# Minibinder edits against a group II intron maturase-specific domain-containing protein

Target, from Pseudobutyrivibrio xylanivorans: MKNNIDDINKWLYHRIRMCIWKQWKLPKTKKKYLIKLGIPEYYAHITANSRRGYWFVSGMGAVNRALSKERLINSGFYDLATAYQSVHVNY

Starting minibinder: MKKSEKEIILEKLEKNLKTLEKAKNGYSDFFKKINGGEDTSYDSKDWKEAYEEFKKFIEEFKEEIKQ

Folding the sequences together gives this model.
């Protein structure tokens, strides 16, 4: 049960990142937003010009740091790992 | 996991589905916070697929709670 919730939480954030990554269409647009979101230019360039698939690239460190869980939570999503933790706190 | 704990988690799952639905429909300020506005192309097909995939998980979770 706990592993299923943790797995779906990780999947959901990865899937959202993929949606956003695809919306940034062009490599120069991808690089621009990665830099705007705090990614150093070298890594932003490599990631934005990757020839790997969308799912793979959306799981790379640069995309995860740019589209952090905190940013996604602030945009309206809930972290299920935190929700699970709050129901299991016992003394 | 207790049934009450499962229902609390279900509530959070359904809130995430609602946010995902807003993104799918293009209604959310979500894109403004991430992209800084309306400059990016919107593709409802991919967001719709994400929504349907997550909804399927929630329906399976609901069946588990009935146990």
């Amino acid at each position: 049960m706990k592993n299923n919730i943790d797995d779906i939480n990780k999947w959901l954030y990865h899937r959202i990142r993929m949606c956003i990554w695809k919306q940034w269409k062009l490599p120069k647009t991808k690089k621009k937003y990665l830099i705007k979101l705090g990614i150093p230019e070298y890594y932003a360039h490599i990631t934005a010009n990757s020839r790997r698939g969308y799912w793979f690239v959306s799981g790379m460190g640069a995309v995860n740091r740019a589209l952090s869980k905190e940013r996604l939570i602030n945009s309206g999503f809930y972290d299920l790992a935190t929700a699970y933790q709050s129901v299991h706190v016992n003394y | 996991m207790k049934k009450s704990e499962k229902e609390i988690i279900l509530e959070k799952l359904e809130k995430n589905l609602k946010t995902l639905e807003k993104a799918k429909n293009g209604y959310s300020d979500f894109f403004k916070k991430i992209n800084g506005g309306e400059d990016t192309s919107y593709d409802s097909k991919d967001w719709k697929e994400a929504y349907e995939e997550f909804k399927k998980f929630i329906e399976e979770f609901k069946e588990e709670i009935k146990q």

All structures and changes in binding described here are computed rather than measured.

## M1->T/N35->M/W47->I

M1->T/N35->M/W47->I: no predicted change in binding. The binder's N-terminal residue loses target M1 and Y84. In helix 2, I47 keeps target C19 but gives up tryptophan's contacts with I16, I20 and Q23. Loop residue M35 trades a backbone hydrogen bond to target Y33 for packing on I20 and Q23, perhaps compensating. The starting design remains the current lead.

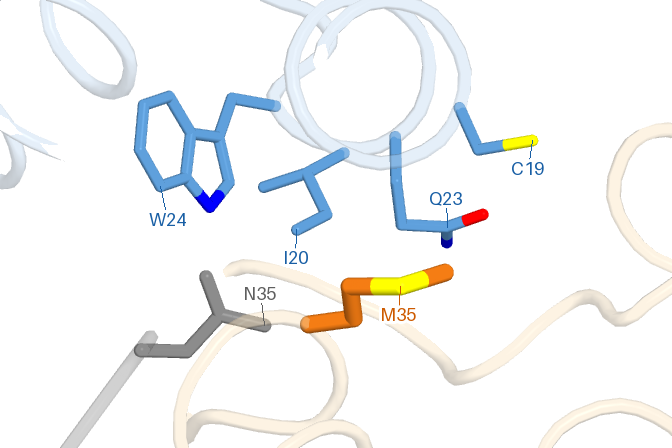
N35->M near target C19, I20, Q23 and W24 (blue), with the old side chain gray, the new one orange and the old binder superposed on the new pose. Only one of the repeated predictions is pictured each time, with dashes for its possible hydrogen bonds; the discussion ignores those that don't recur across predictions.

## E5->Q/L20->N

E5->Q/L20->N is likely, relative to the current lead, strongly detrimental to binding. No reliable pose is predicted. In the lead's helix 1, E5 touches target V87 and L20 rests against F77. A polar amide may suit that aromatic ring poorly, although the edits are not separated. Neither is kept.

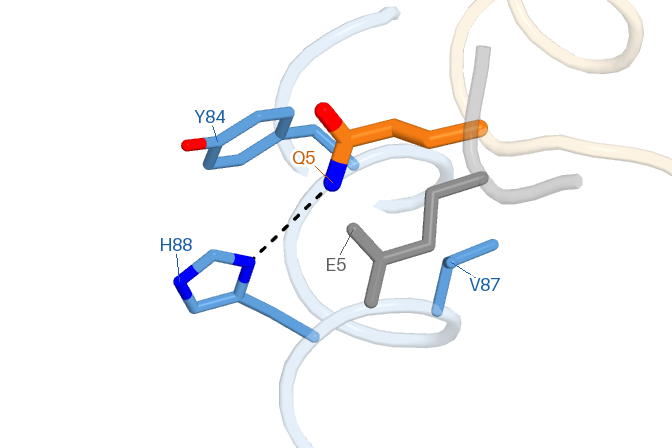
E5->Q with target Y84, V87 and H88.

## I8->V/S41->K

I8->V/S41->K is predicted to leave the binder about equally potent. Binder position 8 makes no consistent target contact either way, and loop position 41 stays peripheral. Nearby, binder T40 gains a hydrogen bond to target Q23 and binder D43 a salt bridge to K25, without evident benefit. The lead stands.

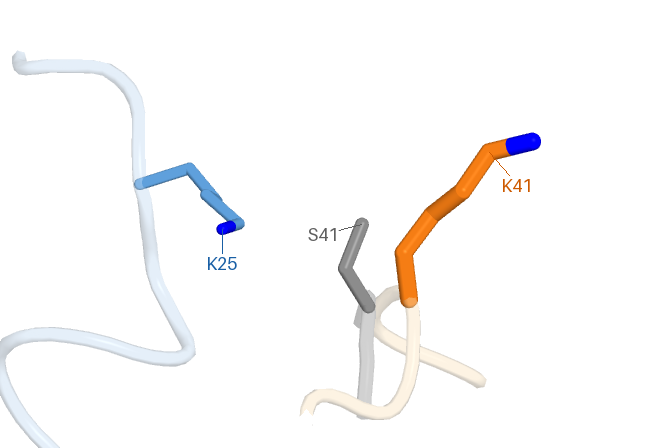
S41->K with target K25.

## I34->L/A50->Y

The I34->L/A50->Y variant is predicted to be much less able to bind. L34, in helix 1, settles against target I20, L72 and S75, which isoleucine only grazes. Y50, in helix 2, extends alanine's contact with target R15 to W11, I16 and C19, and hydrogen-bonds to the L12 backbone. Binder D46 and W47 each lose a contact, but the added packing makes the large drop hard to explain. Both edits are dropped.

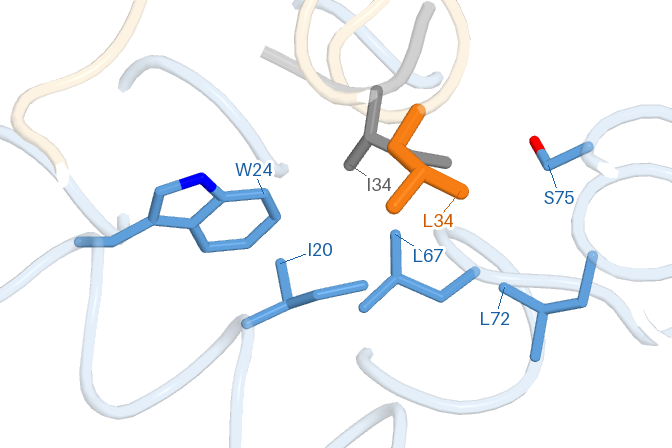
I34->L with target I20, W24, L67, L72 and S75.

## L13->Y/N16->M/E52->N

Relative to the current lead, L13->Y/N16->M/E52->N seems to favor complex formation in the model. In helix 1, Y13 retains target L80 and also reaches I5 and I8. M16 forfeits a hydrogen bond to the target Y78 backbone but adds L80 to its packing on L12 and Y78. Binder position 52 has no stable target contact. Fuller coverage of this hydrophobic patch plausibly explains the gain, and all three edits enter the lead.

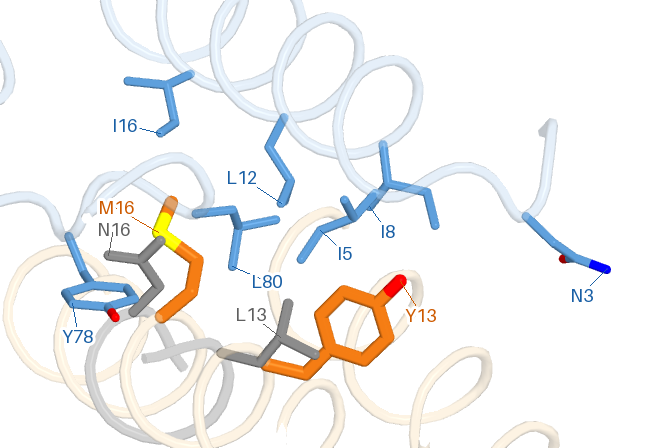
N16->M and L13->Y with target N3, I5, I8, L12, I16, Y78 and L80.

## M16->N/Y42->I

M16->N/Y42->I appears highly detrimental to predicted binding. N16 recovers the hydrogen bond to target Y78 but loses L80. In the loop, I42 still touches target Q23 but lacks tyrosine's hydrogen bond to its backbone. The result fits a nonpolar preference at position 16, though position 42 could also be responsible. The lead is unchanged.

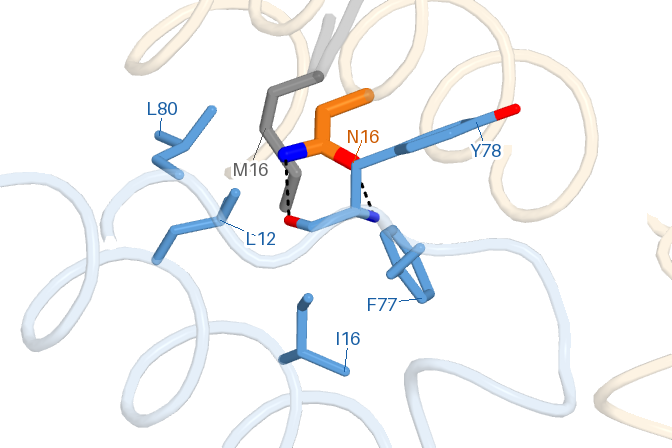
M16->N with target L12, I16, F77, Y78 and L80.

## K15->I/E38->P

K15->I/E38->P: essentially no change in predicted binding. I15, in helix 1, lies against target Y78 as lysine does. In the loop, P38 abandons salt bridges to target K32 and K36 and a hydrogen bond to Y33. These links may contribute little, or new contacts from binder F30 and I34 may offset them. Neither edit is retained.

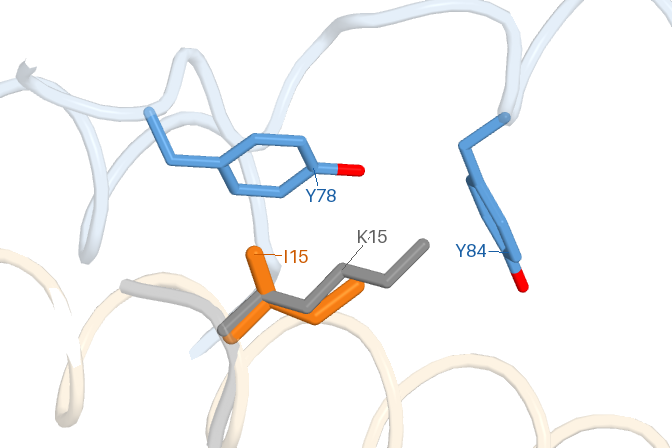
K15->I with target Y78 and Y84.

## G26->I/A50->F

G26->I/A50->F is expected to benefit binding relative to the current lead. Where glycine makes no steady contact, I26 in helix 1 covers target S75, G76 and F77. F50 spreads across target W11, L12, R15, I16 and C19. Both appear to fill vacant space with nonpolar surface. The contrast with Y50 might reflect the cost of burying a hydroxyl, but the accompanying edits and lead also differ. The pair is carried forward.

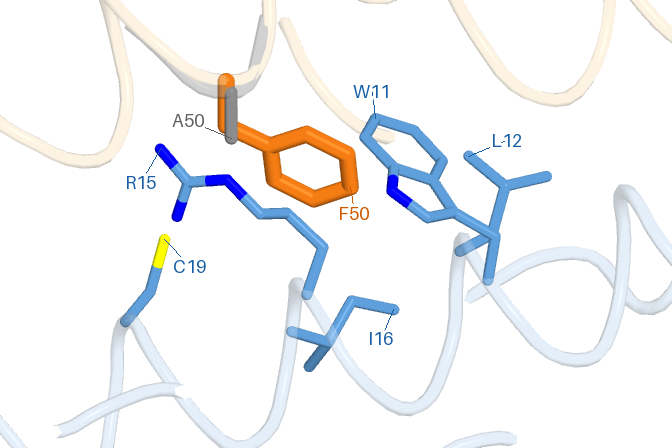
A50->F with target W11, L12, R15, I16 and C19.

## K15->I/D43->L/F54->V

K15->I/D43->L/F54->V is predicted to render the binder less potent. I15 keeps target Y78 and adds A83. Loop residue L43 cannot form aspartate's salt bridge to target K25, and the smaller V54 in helix 2 scarcely reaches L12. Because K15->I appears in an earlier neutral design, the other two edits are likelier causes. None is adopted.

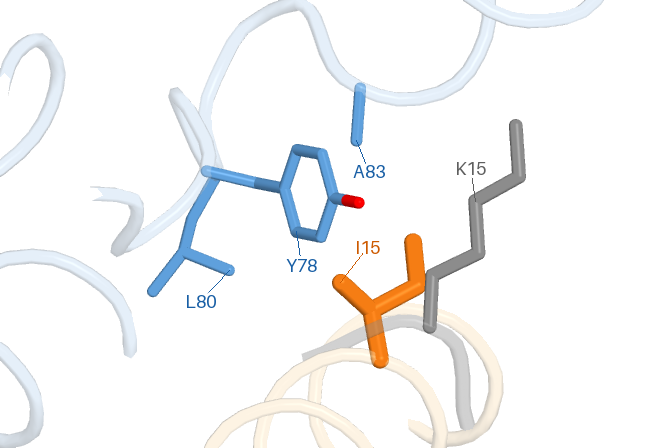
K15->I with target Y78, L80 and A83.

## Y13->F/Y42->H

The Y13->F/Y42->H variant is expected to bind about as well as the current lead. F13 preserves packing on target I8 and L80, suggesting that the hydroxyl is dispensable. Binder position 42 only brushes target Q23 with either ring. The salt bridge from binder D43 to target K25 disappears without clear cost. The lead stays.

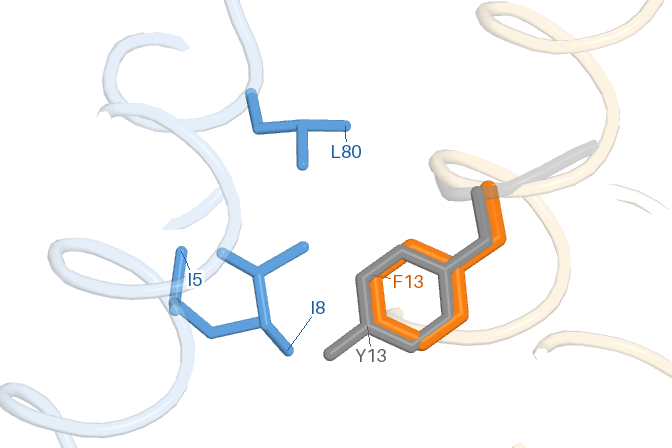
Y13->F with target I5, I8 and L80.

## E49->N/F54->Y

Relative to the current lead, E49->N/F54->Y seems to strongly disfavor complex formation, with no dependable pose predicted. In the lead's helix 2, E49 is marginally in contact with target R15, while F54 sits against L12. A hydroxyl may be poorly accommodated beside that leucine, but the lost negative charge could also matter. Both edits are discarded.

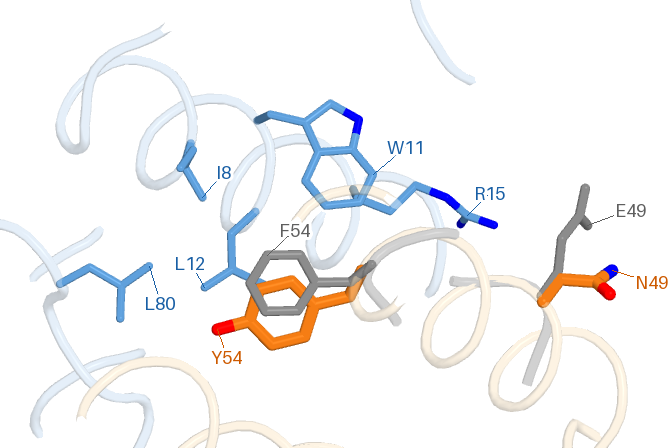
F54->Y and E49->N with target I8, W11, L12, R15 and L80.

## I26->M/Y27->K

I26->M/Y27->K appears detrimental to modelled binding. M26 loses isoleucine's hold on target S75, G76 and F77. K27 loses tyrosine's packing on target I20 and Q23 and its hydrogen bond to W24. New contacts from binder F30 and I34 apparently cannot make up for these helix 1 losses, and the lead is retained.

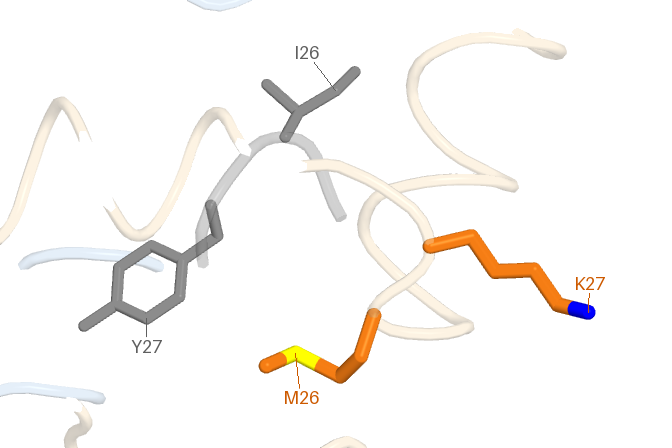
I26->M and Y27->K, with the old binder superposed on the new pose and no target residue near enough to draw.

## N35->G/T40->A

N35->G/T40->A: a better binder, as predicted. G35 largely withdraws from target Y33, while A40 newly contacts W24. Elsewhere in this loop, binder G37 gains a backbone hydrogen bond to target Y33 and binder D39 a salt bridge to K32. Binder K12 also bonds to the target L80 backbone. Smaller residues may let the loop seat more comfortably. This design becomes the current lead.

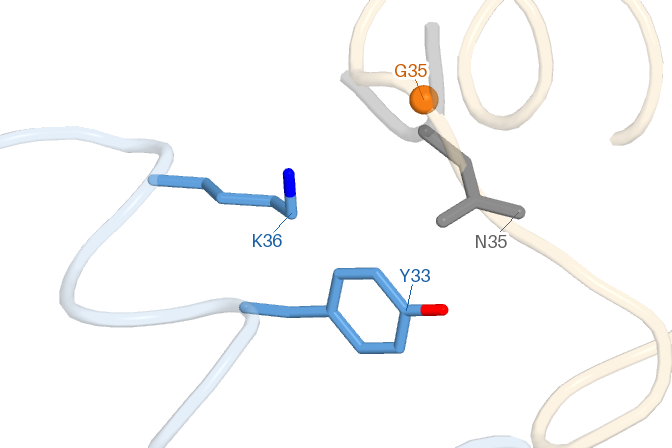
N35->G with target Y33 and K36.

## T19->N/D39->E

T19->N/D39->E is likely very detrimental to binding, according to the model. In helix 1, N19 exchanges packing on target F77 for a hydrogen bond to the G76 backbone. E39 preserves the polar links to target K32 and Y33, but packs against T29 instead of Y33. Binder F31 also loses target Y33. Reduced packing on these aromatics may contribute to the drop. Neither edit is kept.

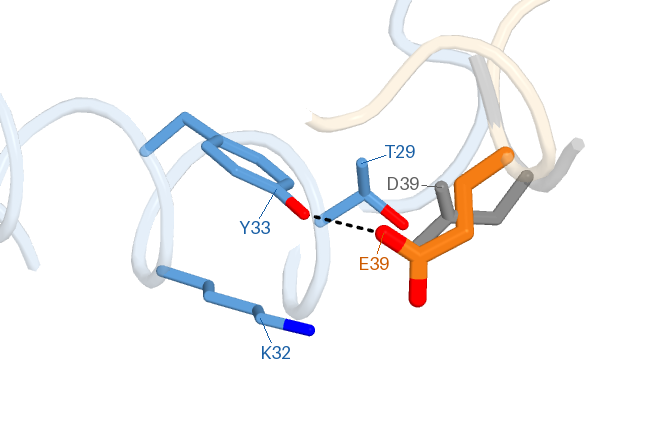
D39->E with target T29, K32 and Y33.

## M16->N/I26->G/F50->L

M16->N/I26->G/F50->L is predicted to make the binder far less potent. The pose shifts, and G26 leaves target S75, G76 and F77. N16 again bonds to the target Y78 backbone, and L50 touches the same residues as phenylalanine. Binder K12 loses its hydrogen bonds to target L80 and T82. Position 26 shows the clearest direct loss, but no edit is isolated. The lead is unchanged.

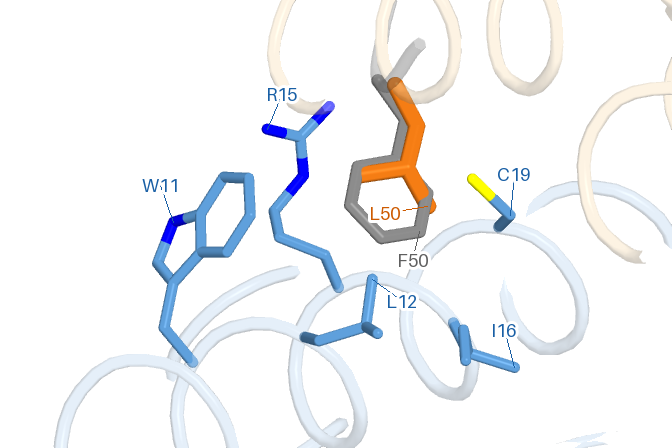
F50->L with target W11, L12, R15, I16 and C19.

## T19->D/I26->L

The T19->D/I26->L variant is predicted to be much less able to bind. The pose moves, and neither new side chain holds a target contact, so both relinquish target F77. Aspartate is a poor partner for an aromatic face, and leucine's failure to replace isoleucine suggests that shape matters alongside hydrophobicity. Both edits are dropped.

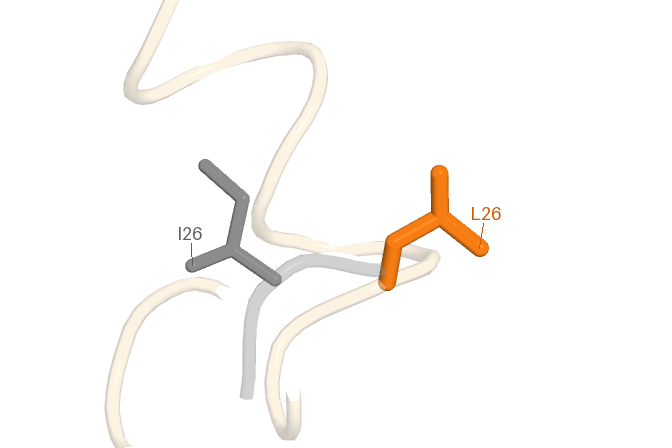
I26->L, with the old binder superposed on the new pose and no target residue near enough to draw.

## Overall best design and target preferences

The best design carries L13->Y/N16->M/G26->I/N35->G/T40->A/A50->F/E52->N. It has a confidently modelled interface and is predicted to bind far better than the starting design.

Sequence: MKKSEKEIILEKYEKMLKTLEKAKNIYSDFFKKIGGGEDASYDSKDWKEFYNEFKKFIEEFKEEIKQ

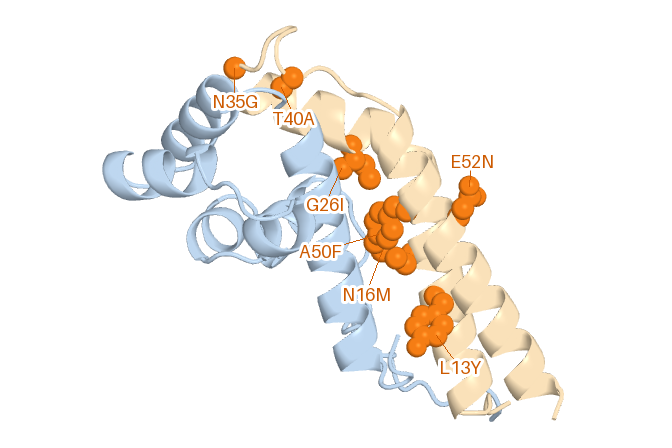
The final complex, with the target pale blue, the binder pale orange and side chains that differ from the start as orange spheres.

The predictions favor broad nonpolar coverage from both binder helices, although every design combines edits and individual preferences remain inferences. Helix 1 is best served by an aromatic at 13 against target I8 and L80, methionine at 16 against L12 and Y78, and tyrosine at 27 against I20 and Q23. Binder T19, L20 and I26 enclose target F77. In helix 2, binder F50 covers target W11, L12, R15, I16 and C19, with F54 also on L12.

Around this core, binder D39 pairs with target K32, D46 with R15 and K22, and E53 with R15. Small residues are favored at loop positions 35 and 40, while positions 8, 15, 38 and 41 appear tolerant.

The predictions disfavor designs with asparagine at 16, 19 or 20, aspartate at 19, lysine at 27, tyrosine at 50 or 54, or valine at 54, and those replacing I26 with glycine, methionine or leucine. Near target G76 and Y78, a new backbone hydrogen bond appears a poor substitute for well-fitted nonpolar packing.